# Minibinder substitutions against YbaB

The target was the nucleoid-associated protein YbaB from Actinomycetes.

Target sequence: MTAPQESAEQPAVAPNAARSTRYAAEAALVARNVATIERVQQTLRDLRKKWASIDVHMESAEGDVQLSVNHHGRLMSLSLAPGCTTRYTNEGLEQVISTTLQAAVADAYAEREVIEQHAEEAAREAAKLLDNLQ

Starting binder sequence: DDRRAERRERTAPMRELARALLRLLRRQRRRRRRSGDGDTSAASRIVDEKLIRPLYDVAEFFFMIGDSGAGRRILEEVRRIVA

Backbone model:
Amino acid sequence: MTAPQESAEQPAVAPNAARSTRYAAEAALVARNVATIERVQQTLRDLRKKWASIDVHMESAEGDVQLSVNHHGRLMSLSLAPGCTTRYTNEGLEQVISTTLQAAVADAYAEREVIEQHAEEAAREAAKLLDNLQ
Amino acid sequence: DDRRAERRERTAPMRELARALLRLLRRQRRRRRRSGDGDTSAASRIVDEKLIRPLYDVAEFFFMIGDSGAGRRILEEVRRIVA
Repeated sequence: MTAPQESAEQPAVAPNAARSTRYAAEAALVARNVATIERVQQTLRDLRKKWASIDVHMESAEGDVQLSVNHHGRLMSLSLAPGCTTRYTNEGLEQVISTTLQAAVADAYAEREVIEQHAEEAAREAAKLLDNLQ
Repeated sequence: DDRRAERRERTAPMRELARALLRLLRRQRRRRRRSGDGDTSAASRIVDEKLIRPLYDVAEFFFMIGDSGAGRRILEEVRRIVA
């Protein structure tokens, strides 16, 4: 058993000039919305590039230890000045390396925090703009 | 547990952005299906593509920070909407 379908009668199709004007108005609306969306997209891509590019270089107070860490806090390079094994005991060298590494990791995490904060701010602003698109 | 809750609150704006984009994509897909108008459908298709790309970028953000569950859920929802 089929319920009757209700159909709404619409006026005759608009002339070509009216369709052209409506198409132009809709294209302008799409272009405005696209610009907002592309700003959001560019911001997210820039933040992702900054995140992937984190490369913290650190050296010890005396300059005897130089190292770098990435965005995961992983050691990517380690360089010791000539004569380090003479100037330091094994324990002393381990302590200098460990201290330098801890400082580098802390800096990498601080950079990540700034990027995450920027991402949150950008997302908040983008959500507000998109609510206006209806 | 407290650290997870803090991470959740910190990423709440990005989750809200994803929800806003998904809502707009659902509305556009619903409008296209009801319309059937070729000219309107072409303009709507362009908007659909411009909504999908930033959703992928949001998913990539979640993958980047290690929340693959959130990233995967976004991608699955996009696929469901555009199927």

None of these binders was made or assayed; all structures and binding effects are predictions.

## Design 1

With p.Arg23Lys, p.Ala43Leu and p.Ile46Leu, the starting binder's predicted association with the target improved. In the binder's third helix, Ala43 had only grazed target Val30, whereas Leu43 lay against target Tyr23, Glu26, Ala27 and Val30. Binder Leu46 newly reached target Val34. Covering this largely nonpolar helix face probably outweighed the loss of the salt bridge from binder Arg23 to target Asp131. This design became the template, the basis for further substitutions.

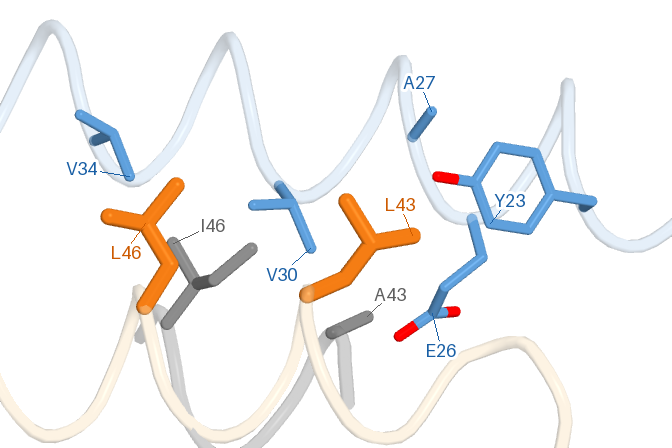
Substitutions p.Ala43Leu and p.Ile46Leu, old side chains gray and new ones orange, with target Tyr23, Glu26, Ala27, Val30 and Val34 in blue. Each close-up shows one of several predicted models, with close polar atoms joined by dashes; a bond that most other predictions lack is treated as absent in the text.

## Design 2

Under the p.Leu46Phe and p.Val58Lys variant, interaction was predicted to be strongly disfavoured. In the template, binder Leu46 rested on target Val34, and binder Val58 on target Leu44. The variant could not be placed reliably, so its contacts were unknown. Burying a charge beside a leucine may have been costly, although the bulky phenylalanine could also have interfered. The template was kept.

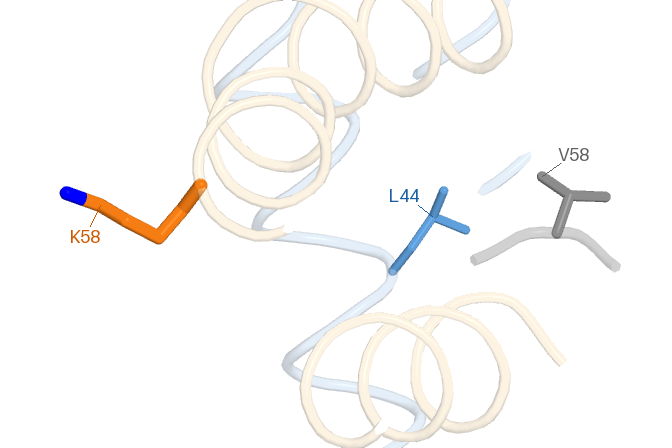
Substitution p.Val58Lys beside target Leu44, with the variant superposed on the template's pose.

## Design 3

As for p.Leu21Tyr, p.Leu51Asp and p.Ile65Val, computed binding suffered greatly. The binder shifted, and its position 21 exchanged target Leu130 for Ile37. Binder Leu51 had covered that isoleucine, but Asp51 found no stable partner, while Val65 retained the contact with target Glu116. A carboxylate facing a nonpolar patch was a plausible cause, though it was not isolated. None of the three was retained.

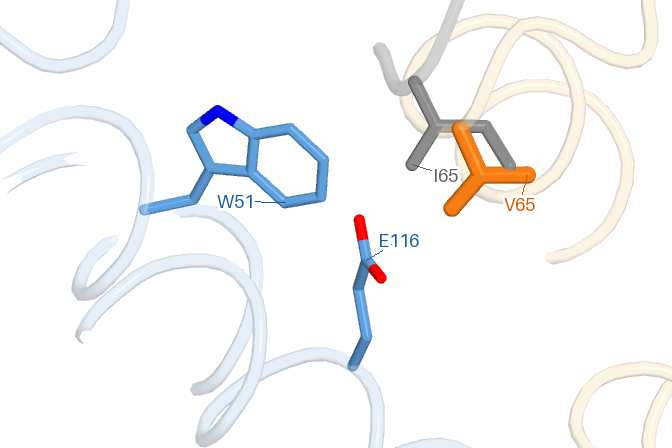
Substitution p.Ile65Val with target Trp51 and Glu116.

## Design 4

With p.Leu43Ala and p.Val58Ala, the modelled association deteriorated sharply. Binder Ala43 no longer reached the target patch from Tyr23 to Val30, and neighbouring binder Thr40 also let go. Binder Ala58 only brushed target Leu44. Both truncations removed nonpolar surface from the third helix, which probably loosened its fit at two separate sites. The template stayed.

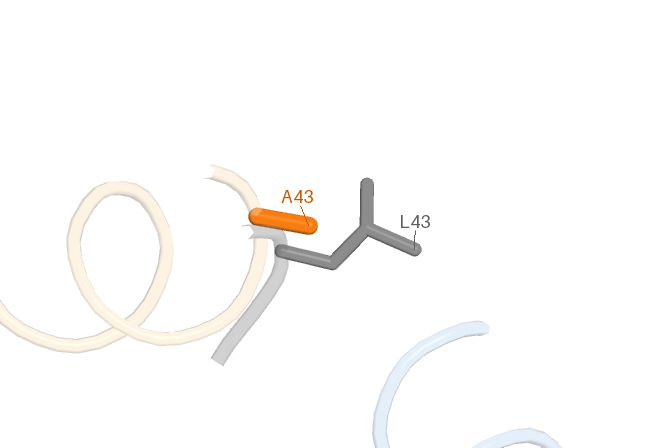
Substitution p.Leu43Ala, with the earlier binder superposed on the new pose and no target residue near enough to draw.

## Design 5

Under the p.Pro13Gly and p.Asp57Leu variant, interaction was predicted to be favoured. In the binder's second helix, Pro13 had leaned on target Glu120 and Arg124; now the backbone of binder residues 12 to 14 hydrogen-bonded to that glutamate. Replacing proline frees a backbone NH, which may have helped. Binder Leu57 lay against target Leu44 and Arg48, giving up the aspartate's salt bridges to target Arg45 and Arg48, which thus seemed dispensable. Both substitutions entered the template.

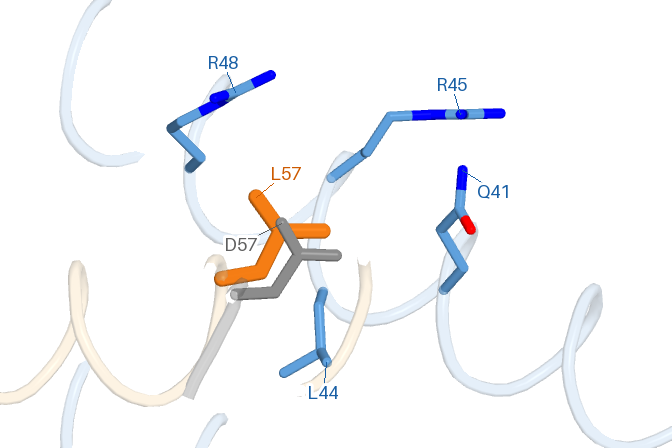
Substitution p.Asp57Leu with target Gln41, Leu44, Arg45 and Arg48.

## Design 6

In the case of p.Leu17Trp, p.Arg27His and p.Leu43Tyr, predicted binding suffered. Binder Trp17 spread to target Thr36, Ile37 and Leu130, but left Leu44. Binder His27 lost the arginine's hydrogen bonds to the target backbone at Leu133 and Gln134, and binder Tyr43 held none of the leucine's contacts. Wider coverage in the middle apparently did not repay these losses. The template was unchanged.

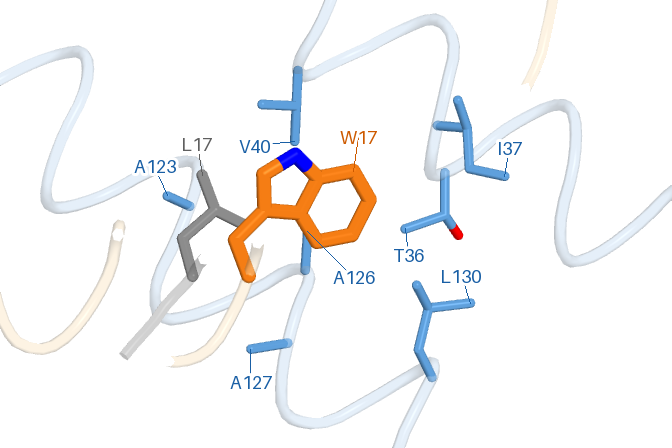
Substitution p.Leu17Trp among target Thr36, Ile37, Val40, Ala123, Ala126, Ala127 and Leu130.

## Design 7

With p.Leu17Ile and p.Leu43Met, the computed association weakened. Binder Ile17 traded target Leu44 for Ala127 and Leu130. Binder Met43 merely skimmed target Val30, and binder Thr40 lost target Glu26. Either the thinner contact there or isoleucine's branching near the backbone could have been responsible. Neither substitution was kept.

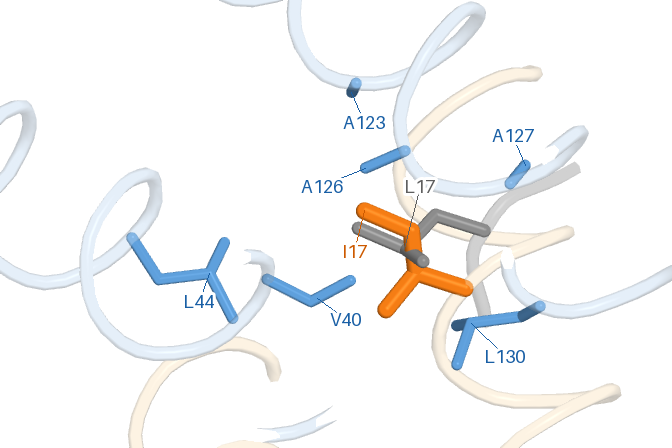
Substitution p.Leu17Ile among target Val40, Leu44, Ala123, Ala126, Ala127 and Leu130.

## Design 8

Under the p.Ala12Pro and p.Pro54Ala variant, the modelled interaction was favoured. Binder Pro12 gave up a backbone hydrogen bond to target Glu120, and binder Ala54 touched target Gln41 more lightly than the proline had. However, binder Lys50 gained target Ile37 and a backbone hydrogen bond with Gln41, and binder Thr40 regained target Tyr23. Proline suits the start of a helix but disrupts its middle, so the benefit may have come from helix geometry. This design became the template.

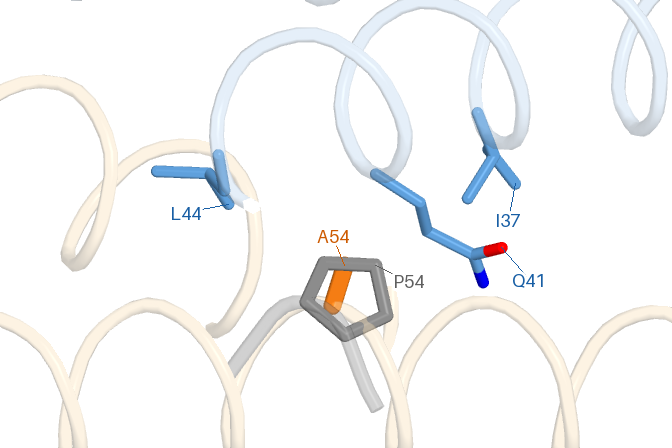
Substitution p.Pro54Ala with target Ile37, Gln41 and Leu44.

## Design 9

As for p.Leu17Trp and p.Leu57His, predicted binding suffered. Binder Trp17 added target Ile37 and Ala127, but binder Ala20, Leu24 and Arg31 lost contacts along the target's C-terminal stretch, as though the large ring had displaced their helix. Binder His57 hydrogen-bonded to target Arg45 and Arg48 but abandoned Leu44. The template stood.

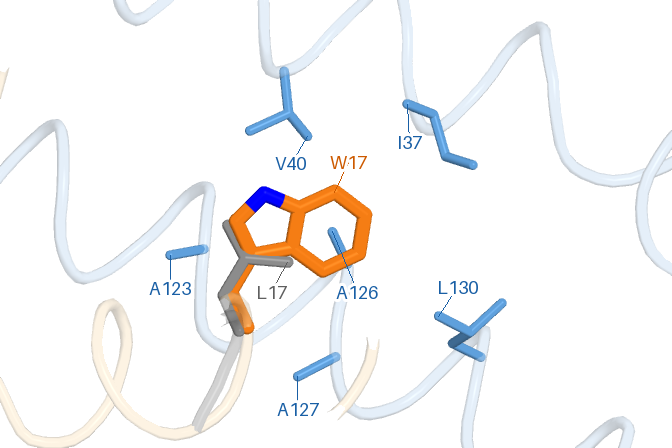
Substitution p.Leu17Trp near target Ile37, Val40, Ala123, Ala126 and Ala127, with the earlier binder superposed on the new pose.

## Design 10

With p.Arg10Lys and p.Leu43Met, the predicted association seemed to hold. Binder Lys10 lacked the arginine's salt bridge to target Glu116, suggesting that this bridge was not essential. Binder Met43 kept target Tyr23, Ala27 and Val30, unlike in design 7, so methionine could apparently stand in for leucine in some settings. The template was not replaced.

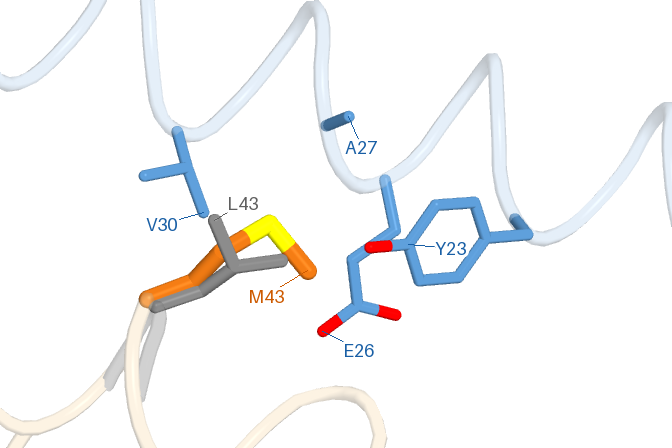
Substitution p.Leu43Met with target Tyr23, Glu26, Ala27 and Val30.

## Design 11

Under the p.Leu17Phe, p.Leu51Met and p.Arg53Met variant, interaction was predicted to be disfavoured. Binder Phe17 reached target Ala127 and Leu130, while binder Glu16 and Ala20 lost that alanine. Binder Met51 and Met53 kept only faint contact with target Ile37 and Gln41, respectively. Removing a positive charge near target Arg45 apparently did not offset the looser fit. All three were dropped.

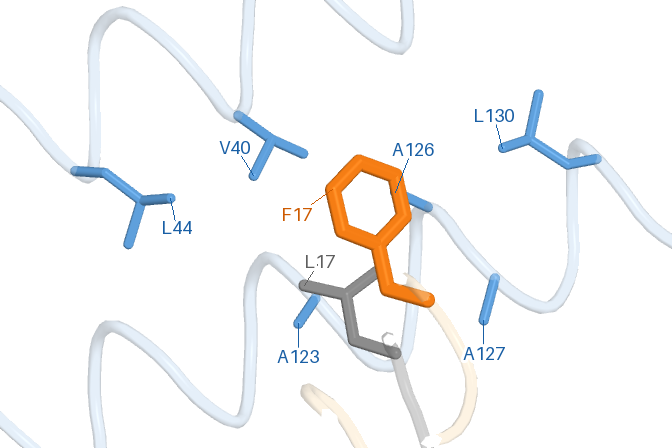
Substitution p.Leu17Phe among target Val40, Leu44, Ala123, Ala126, Ala127 and Leu130.

## Design 12

In the case of p.Met14Phe and p.Leu17Tyr, computed binding declined. Binder Phe14 preserved the methionine's contacts, and binder Tyr17 added target Ala127 and Leu130. Further along the helix, binder Leu24 and Arg31 lost target Leu133 and Gln134. As in design 9, aromatic bulk may have gained local contact at the expense of the helix's far end. The template remained.

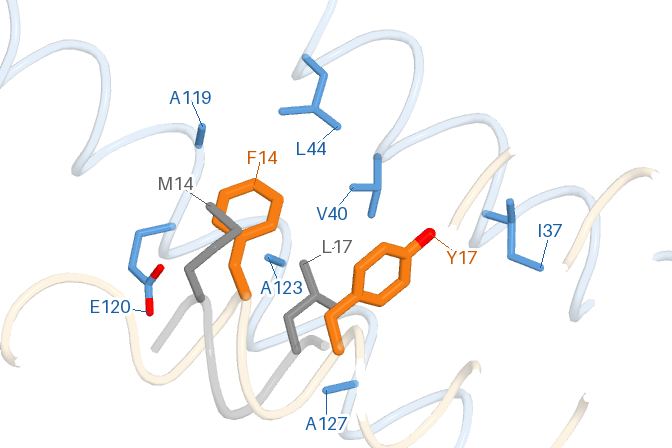
Substitutions p.Leu17Tyr and p.Met14Phe with target Val40, Leu44, Ala119, Glu120, Ala123 and Ala127.

## Design 13

With p.Thr40Glu and p.Met64Lys, the modelled association deteriorated. Binder Thr40 had sat against target Tyr23 and Glu26; Glu40 held neither, and binder Leu43 lost most of its patch. Binder Lys64 kept target Trp51 but left Arg48. Each substitution put a charge near a like charge on the target, so repulsion was a reasonable explanation. Neither was adopted.

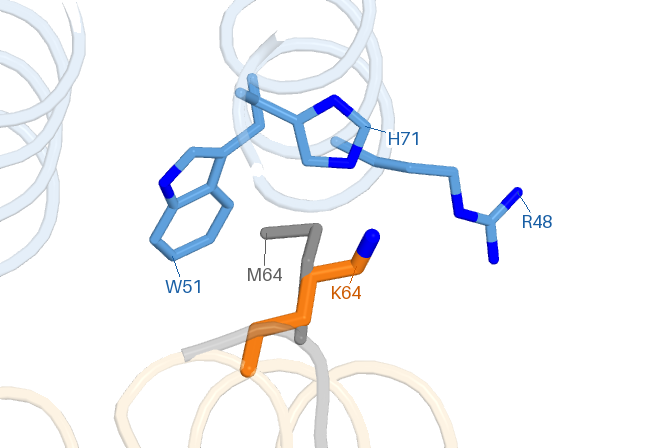
Substitution p.Met64Lys with target Arg48, Trp51 and His71.

## Design 14

Under the p.Glu16Trp, p.Leu43Tyr and p.Phe61Met variant, predicted interaction was heavily disfavoured. Binder Trp16 gained target Arg124, Lys128 and a hydrogen bond to Asp131. However, binder Tyr43 retained only target Val30, binder Met61 loosened from target Ala119, and binder Met14 lost target Leu44 and Ala119. Gains at the polar edge probably could not replace this nonpolar packing. The template was kept.

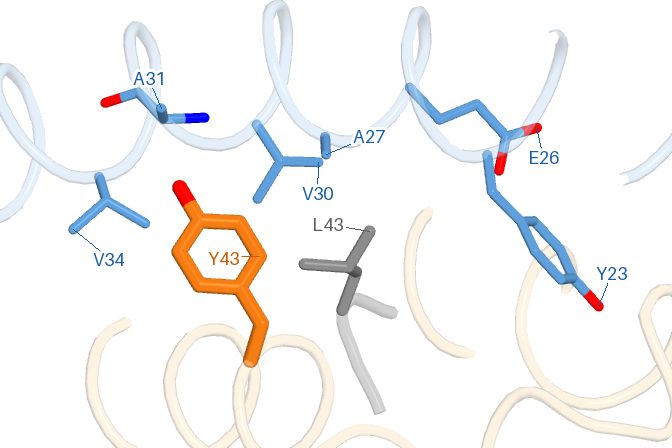
Substitution p.Leu43Tyr with target Tyr23, Glu26, Ala27, Val30, Ala31 and Val34.

## Design 15

As for p.Leu17Val, p.Leu57Gly and p.Phe61Trp, predicted binding was essentially unaffected. The smaller binder Val17 touched target Ala123 and Ala127 but no longer Val40 or Ala126. Binder Gly57 exchanged side-chain packing for a backbone hydrogen bond to target Arg48. Binder Trp61 extended beyond target Ala119 to Leu47 and Glu116, perhaps balancing the truncations. The template stayed.

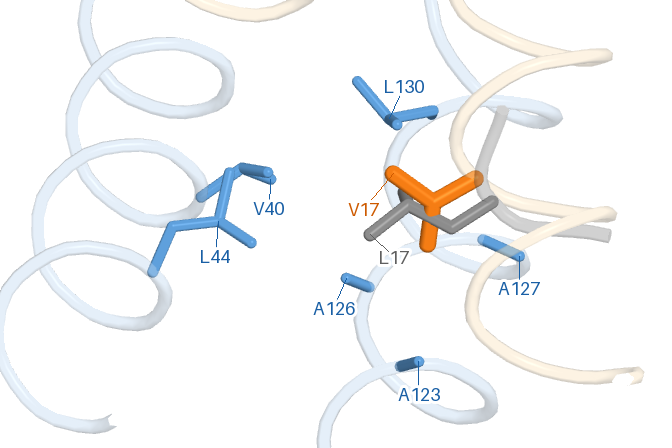
Substitution p.Leu17Val among target Val40, Leu44, Ala123, Ala126, Ala127 and Leu130.

## Design 16

With p.Thr11Asn and p.Glu16Ile, the computed association held about level. In a binder loop, Asn11 formed a new hydrogen bond to the backbone of target Glu116. Binder Ile16 removed a negative charge near target Asp131 but sat more loosely on Ala127, and binder Met14 lost its backbone hydrogen bond to target Glu120. Gains and losses may have cancelled. Neither substitution was carried forward.

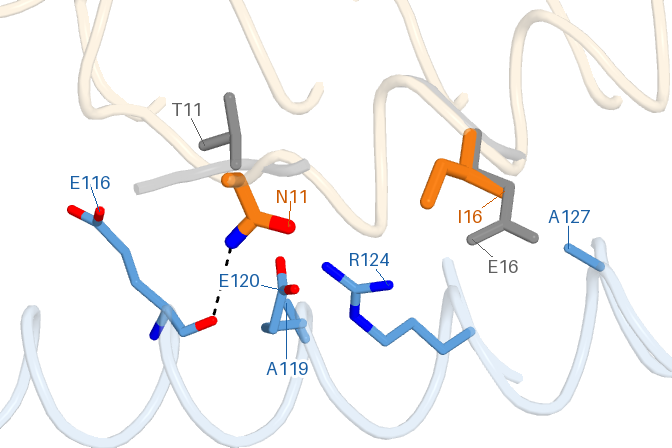
Substitutions p.Thr11Asn and p.Glu16Ile with target Glu116, Ala119, Glu120, Arg124 and Ala127.

## Design 17

Under the p.Arg10Tyr, p.Arg27Met and p.Ile65Asn variant, interaction was expected to be disfavoured. Binder Tyr10 could not form the salt bridge to target Glu116, and binder Met27 touched target Gln134 without the former hydrogen bond. Polar binder Asn65 scarcely met target Trp51 and Glu116. Since design 10 had tolerated losing that bridge, the latter two changes seemed the likelier causes. The template was unchanged.

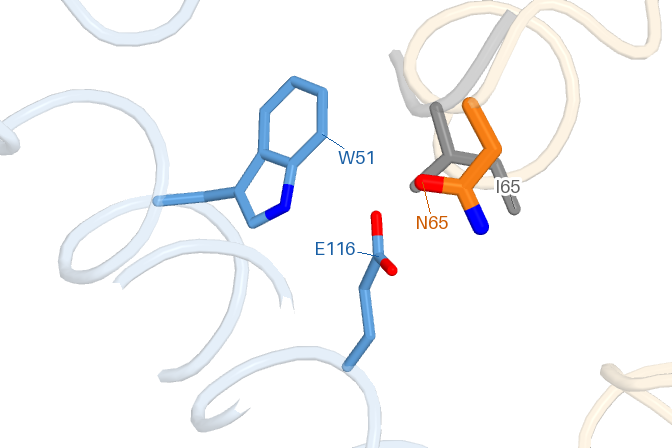
Substitution p.Ile65Asn with target Trp51 and Glu116.

## Design 18

In the case of p.Leu43Ala and p.Glu60Tyr, modelled binding suffered. Binder Ala43 kept only a trace of contact with target Val30, and binder Thr40 and Val47 also disengaged, echoing the retreat from this patch in design 4. Binder Tyr60 stayed against target Arg48 but forfeited the salt bridge. Either loss could have mattered, and the template stood.

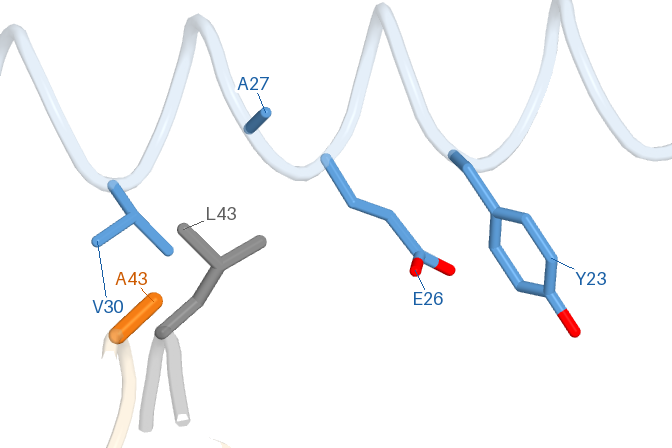
Substitution p.Leu43Ala with target Tyr23, Glu26, Ala27 and Val30.

## Design 19

With p.Arg31Val, p.Val47Ile and p.Arg53Glu, the predicted association deteriorated. Binder Val31 lost the hydrogen bond to the backbone of target Gln134, while binder Ile47 still met target Val30. Binder Glu53 hydrogen-bonded to target Gln41 and removed the like charge near Arg45. Contacts with target Glu26 and Leu133 also disappeared, suggesting that this end of the interface had loosened. None of the three was kept.

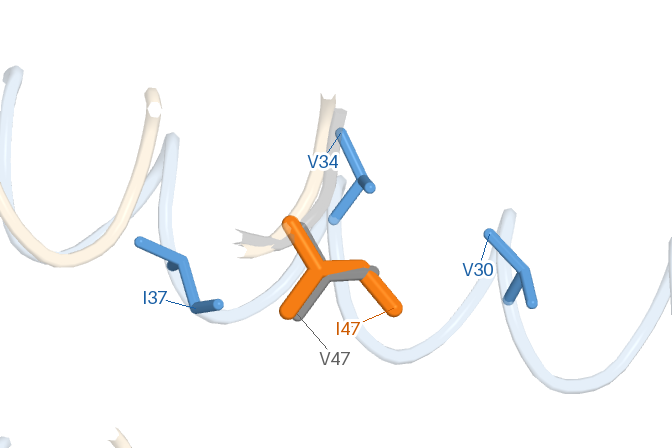
Substitution p.Val47Ile with target Val30, Val34 and Ile37.

## Final design

Design 8 was the best overall, with far better predicted binding than the start. It carried p.Ala12Pro, p.Pro13Gly, p.Arg23Lys, p.Ala43Leu, p.Ile46Leu, p.Pro54Ala and p.Asp57Leu.

Final binder sequence: DDRRAERRERTPGMRELARALLKLLRRQRRRRRRSGDGDTSALSRLVDEKLIRALYLVAEFFFMIGDSGAGRRILEEVRRIVA

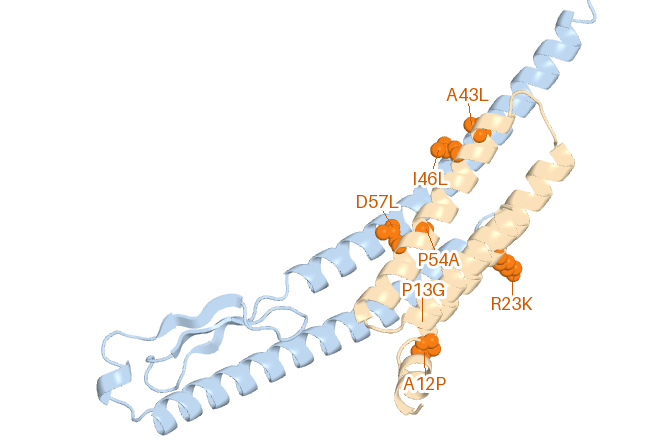
The whole final complex, target pale blue and binder pale orange, with side chains that differ from the start as orange spheres.

## What the predictions favoured

Substitutions always came in groups, so preferences at single positions are inferences. The predictions favoured a nonpolar stripe along the binder's third helix. Binder Leu43, Leu46 and Val47 covered the target face from Tyr23 to Val34, binder Leu51 met target Ile37, and binder Leu57 and Val58 met target Leu44. Binder Phe61, Met64 and Ile65 continued the stripe to target Ala119, Arg48 and Trp51. Binder position 43 did best with leucine; methionine was inconsistent, and alanine or tyrosine accompanied poorer results.

On the binder's second helix, the models favoured Met14 and a modest aliphatic residue at 17 against target Ala123 and its neighbours, with binder Leu21 and Leu24 on target Leu130. They also favoured binder proline at 12 rather than at 13 or 54, and backbone free to bond with target Glu120. Binder Arg27 and Arg31 supplied hydrogen bonds to the target's terminal backbone, and binder Glu60 paired with target Arg48.

The predictions argued against aromatic rings at binder position 17, charges at 40, 51, 58 or 64, and trading established nonpolar packing for extra contacts at the edge.